The starting design was a 75-residue helical minibinder that rested its third and fourth helices against a HAD-IIIA family hydrolase from Bacteroidales.

Target sequence: MMDESVEKNKKAQLPQNKKQKIKLLLSDIDGVMTDGGMYYSEFGDEMKKFHTRDGMGLKILQSKGIKVGIITSEDNKIAEMRYNKLQLDYLYKGRKNGGKLAAALEICEKEGISLQETAYIGDDVNCYELLCSVGLAACPADAMELIKSVPGIVQMKAKGGEGCVREFVEYILKNYC

Starting binder: GPLTPREERERRLRAIADVMDKDPKAGQRALEEFLRAAPDALDAFAQFQKVAADLGLPEFRSLGGVAYARVLKEQ

Predicted complex (target, then binder):
Amino acid sequence: MMDESVEKNKKAQLPQNKKQKIKLLLSDIDGVMTDGGMYYSEFGDEMKKFHTRDGMGLKILQSKGIKVGIITSEDNKIAEMRYNKLQLDYLYKGRKNGGKLAAALEICEKEGISLQETAYIGDDVNCYELLCSVGLAACPADAMELIKSVPGIVQMKAKGGEGCVREFVEYILKNYC
Amino acid sequence: GPLTPREERERRLRAIADVMDKDPKAGQRALEEFLRAAPDALDAFAQFQKVAADLGLPEFRSLGGVAYARVLKEQ
């Protein structure tokens, strides 16, 4: 006859397959919020196009108490302008090769949460470590093949700059909120 | 036949995941030590994340990420 404490210990050691509630969304800019293109002028202007539905989606998440941040490898004023216009919660710039994972952990510490409660959408090789570590990872339809290979990643139907961030917001609200 | 180097690494990483299931802090430290010794820490980290997923332990991705971040910070 098996001891009740042994059965409880075995059950307590089994992994939990329940989805974590998402409390933080992090997103890249280039190739995610944008199509990765840059407009240059002969006078030195640099411009990126953002999707209005993405902007509204991020505000909806914030209204539900989910924190929203941008993590980007680029260090430019366009990222600051998007962050300020939408009044997002976090902006981390100049993050390459593992630096995005470090930035995400810093945000998690500030919020008192874990990466399991973090959603992240990214498209390129410098996103790989963070995509592998978050509780909910996503990529746009046109993400790099390495990124599409991340275990458990949710591939959006929309491409970068074509509303994939809004699509991911709706996925989070339906399944993780 | 004998295990390939990758199969042997998978076996060792599965053992670390088992430690992590019993004692998350000890498992994280064991993974850190493993990654420090690995010729390719990124590939070893990626393999651990896949092992955790295959074992039905995807929630350990967070601890794996912390372990990897700490190893990178030391370098």

From helix 3, binder residues L42, F45 and A46 covered target Y128, E129 and C132. Binder Q49 hydrogen-bonded to the backbone of C132, while K50 and A53 leaned on target P151. From helix 4, S62, Y68 and A69 met target Q116, E129 and L101, respectively. All structures and binding outcomes here were computed, with no experiment behind them. Each variant was made from the best design so far, called the template, and compared with it.

With G65L present, the binder's predicted hold on the target loosened greatly. G65, in helix 4, had only grazed target L101, L105 and S133, and the leucine variant could not be placed reliably. Glycine probably let the helix approach too closely to leave room for a large side chain.

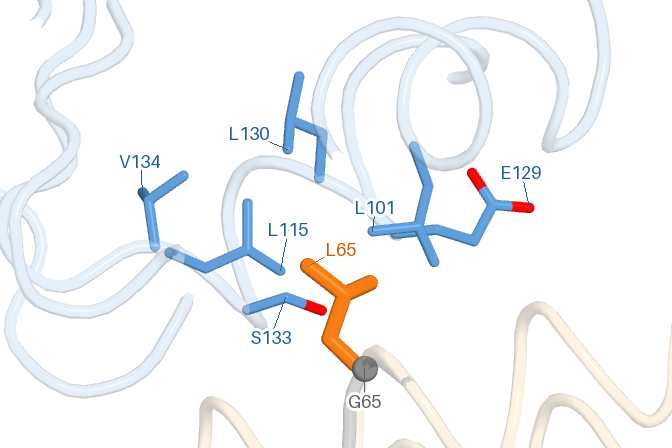
G65L is overlaid on the template's pose near target L101, E129 and S133, with the old residue gray, the new orange and the target's blue. Each close-up shows one of several predicted models, with close polar atoms joined by dashes; the description keeps to bonds found in a majority of the models.

After A46W+Y68L, the binder showed a large loss in predicted affinity. A46 had sat against target Y128 and Y68 against target E129, but no dependable binding arrangement remained. Tryptophan may have crowded its site, or leucine may have fallen short of E129; the pair did not separate these effects.

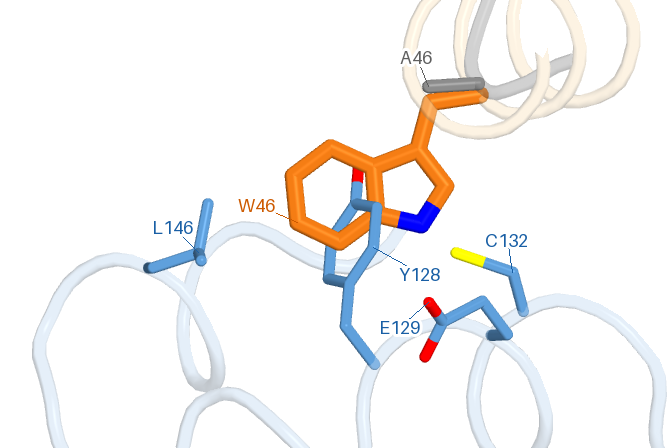
A46W is overlaid on the template's pose beside target Y128, E129, C132 and L146.

The Y68R variant gave a steep drop in predicted affinity. Arginine might have paired with target E129, which the tyrosine had touched, yet the binder's position became uncertain. This suggested that the ring's packing mattered more than an opposite charge.

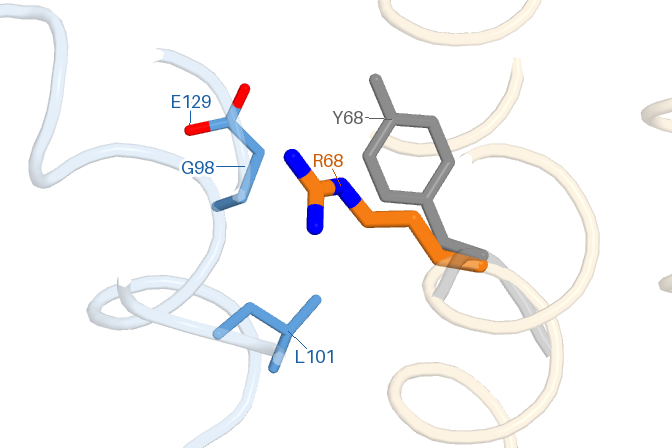
Y68R is overlaid on the template's pose near target G98, L101 and E129.

Modelled binding after K50F was better than the template's. Both side chains lay against target P151, but the binder shifted, and its S62 gained a hydrogen bond to the backbone of target S133. A nonpolar neighbour plausibly suited proline better than a charged one. This variant became the template.

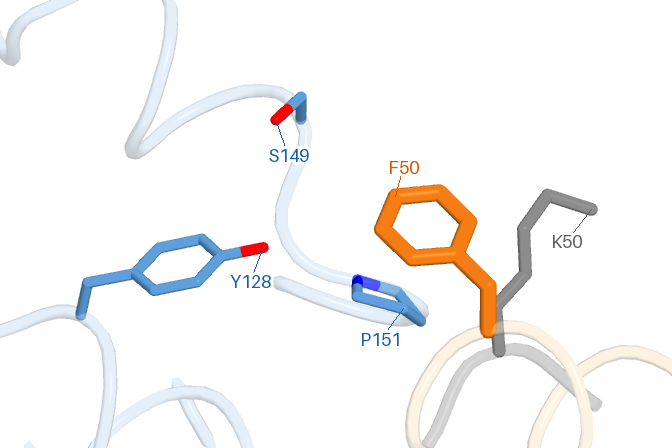
K50F is shown with target Y128, S149 and P151.

Versus that template, F50V was predicted to bind about equally well. Valine only brushed target P151; binder S62 gained contact with target L115, while binder R61 lost a hydrogen bond to the backbone of target V134. The earlier gain may therefore have owed more to replacing lysine than to adding a ring. F50 stayed.

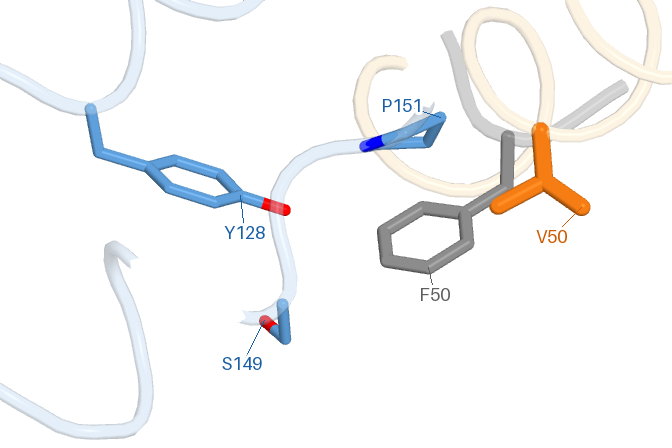
F50V is shown with target Y128, S149 and P151.

F60Y left predicted affinity essentially as it was. Neither ring at this helix 4 position made lasting contact with the target, and binder R61 traded its backbone partner, target V134, for P151. The extra hydroxyl seemed tolerated, but was not carried forward.

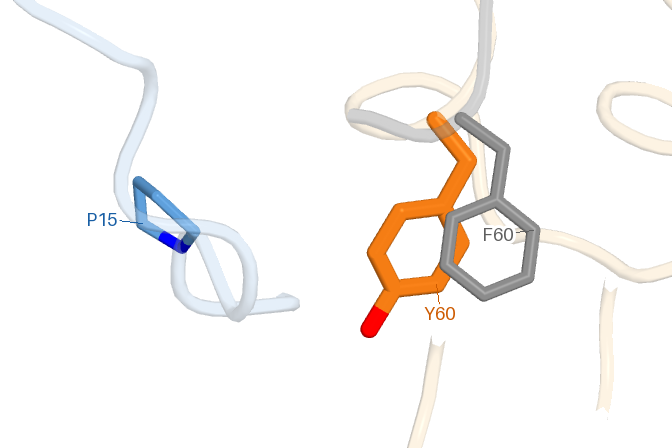
F60Y is shown with target P15.

With F45I+L55K in place, the modelled grip weakened sharply. F45 had covered target E129 and C132, whereas L55, also in helix 3, had no stable target partner. The variant had no convincing placement. Losing the ring was a plausible cause, although the new lysine could also have disturbed the binder's fold.

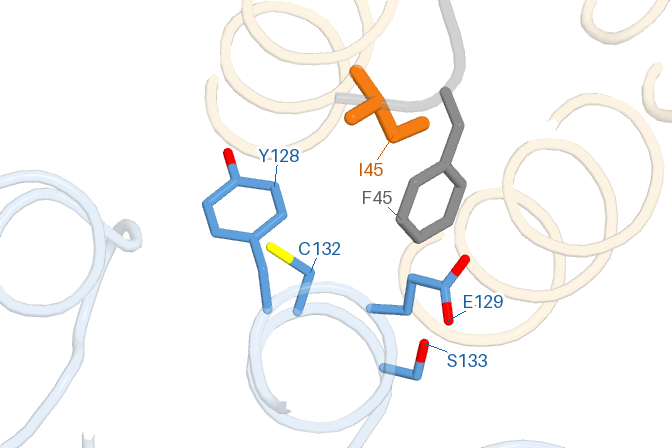
F45I is shown with target Y128, E129, C132 and S133.

After V66L, the binder lost predicted affinity relative to the template. Valine, in helix 4, had skimmed target L105, and leucine made fuller contact with it. Binder R61 again switched from target V134 to P151, as it had without penalty in F60Y, so the contacts did not explain the loss.

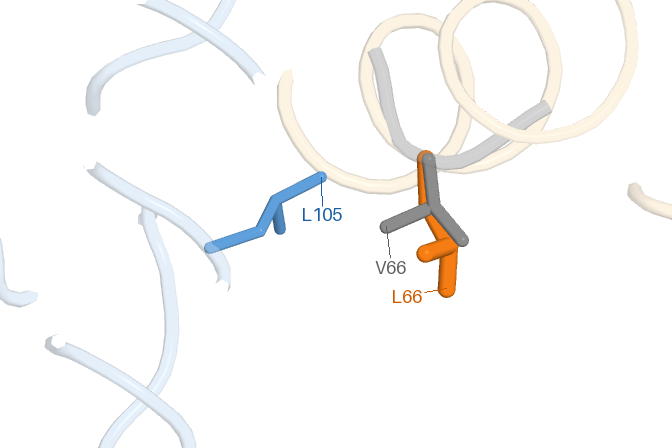
V66L is shown with target L105.

The F60V variant brought a decline in computed affinity. Neither residue engaged the target consistently. Since tyrosine had been tolerated here, an aromatic ring may have supported the binder's own structure in a way the smaller valine could not.

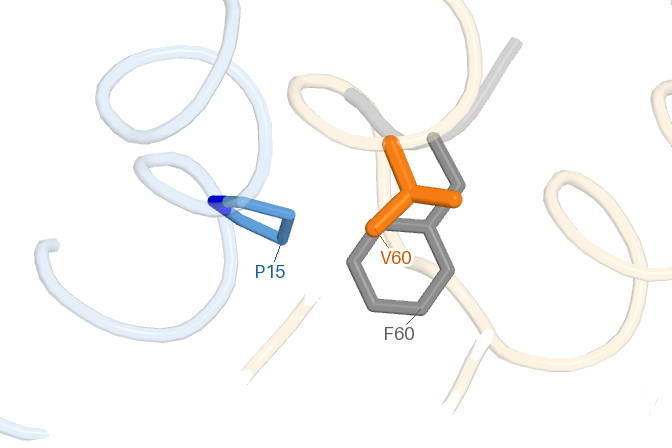
F60V is shown with target P15.

Predicted binding after F45K was far worse than the template's. Without the ring that had rested on target E129 and C132, no trustworthy complex emerged. This single mutation showed that position 45 mattered by itself, and suggested that a possible salt bridge was a poor substitute for broad nonpolar contact.

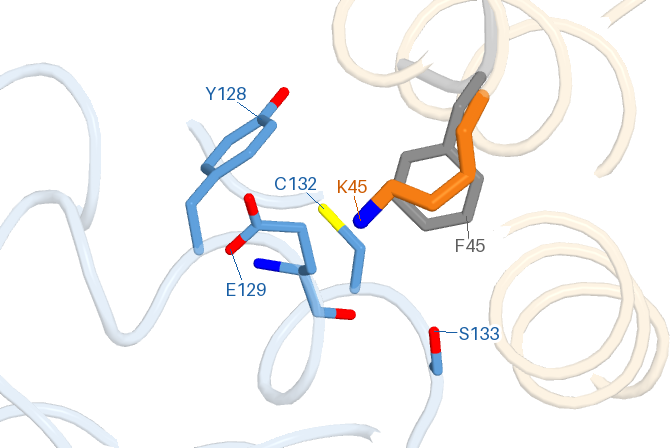
F45K is overlaid on the template's pose beside target Y128, E129, C132 and S133.

Compared with the template, L57E was expected to bind less well. This loop position made no persistent target contact in either form, but binder S62 lost both its hydrogen bond and its packing with target Q116, while binder R61 gained a bond to the backbone of target P151. The charge may have unsettled the loop leading into helix 4.

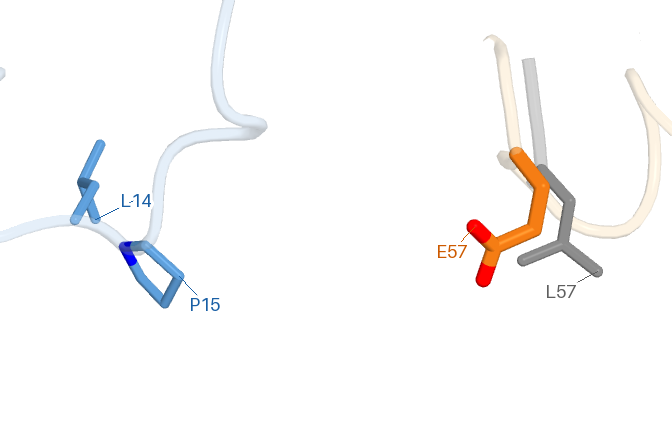
L57E is shown with target L14 and P15.

A53Q improved predicted affinity for the target. Glutamine kept alanine's contact with target P151, and binder S62 picked up contact with target L115. The longer side chain perhaps covered the proline more fully. A53Q joined K50F in the template.

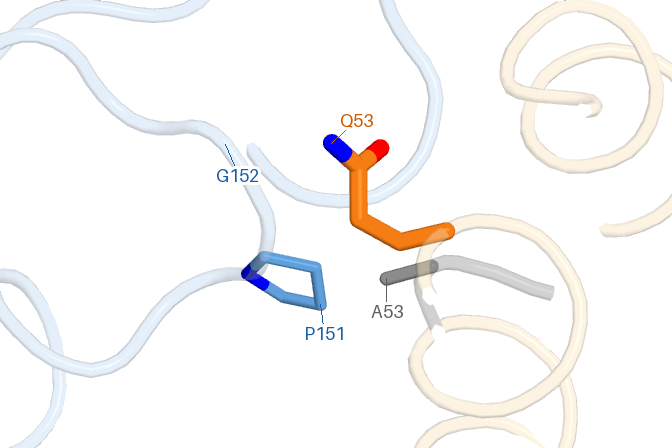
A53Q is shown with target P151 and G152.

Once Q49S+R61I was introduced, the computed hold slackened drastically. Q49 had hydrogen-bonded to the backbone of target C132, and R61 to that of both C132 and V134; the variant could not be positioned with confidence. Serine probably lacked the reach, and isoleucine's side chain cannot form hydrogen bonds, but neither mutation was tested alone.

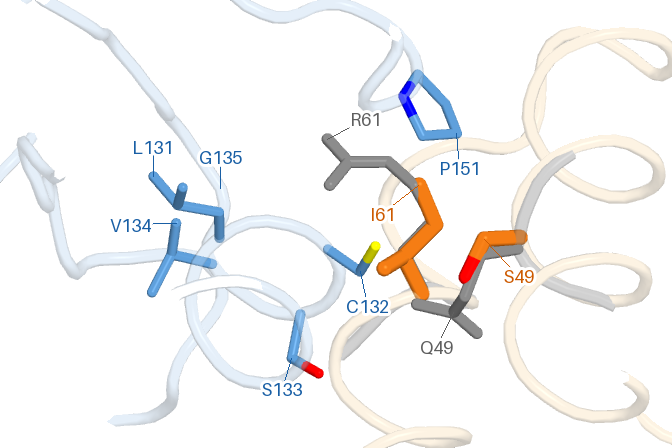
Q49S+R61I is overlaid on the template's pose near target C132, S133, V134 and P151.

After F34E+L42F, the binder showed a gain in predicted affinity over the template. F42 lay against target Y128 and E129 as leucine had, position 34 in helix 2 remained without a regular target contact, and binder S62 let go of target L115. The larger ring may have packed better, but an indirect effect of E34 was also possible. Both mutations entered the template.

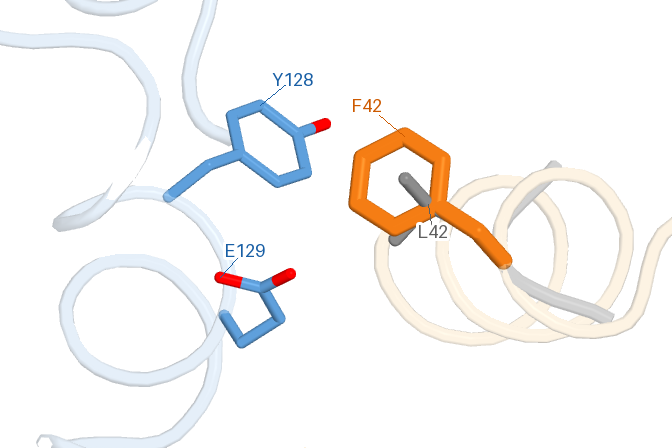
L42F is shown with target Y128 and E129.

The F42K variant came out roughly level in predicted affinity. Lysine replaced the ring's packing against target Y128 and E129 with a salt bridge to E129, apparently an even trade. The template kept F42.

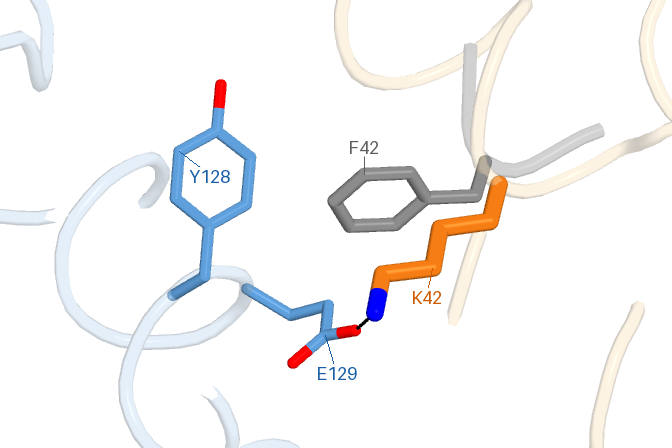
F42K is shown with target Y128 and E129.

The best design overall carried F34E+L42F+K50F+A53Q. It was predicted to bind far better than the start, with a confidently modelled interface.

Final binder: GPLTPREERERRLRAIADVMDKDPKAGQRALEEELRAAPDAFDAFAQFQFVAQDLGLPEFRSLGGVAYARVLKEQ

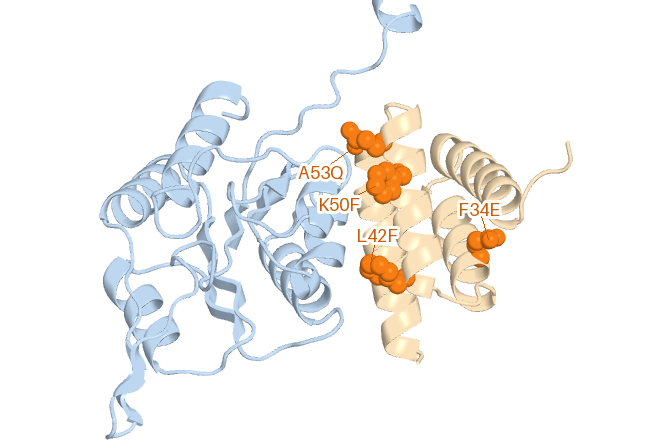
The final complex is shown with the target pale blue, the binder pale orange and the side chains of F34E+L42F+K50F+A53Q as orange spheres.

Against this target, the predictions favored aromatic packing around target Y128, E129 and C132, supplied by binder F45 and Y68, with a small A46 alongside. Binder position 42 accepted either phenylalanine or lysine. Beside target P151, they favored a nonpolar residue at binder position 50 and glutamine over alanine at 53. The polar side chains of binder Q49, R61 and S62 supplied hydrogen bonds to the target's backbone, and were best left in place.

The changes to avoid were bulk at binder position 65, leucine in place of V66, and positive charges in place of the rings at 45 and 68, despite the acidic target residue nearby. The predictions also favored keeping leucine at 57 and an aromatic residue at 60, probably because they supported the parts of the binder that met the target.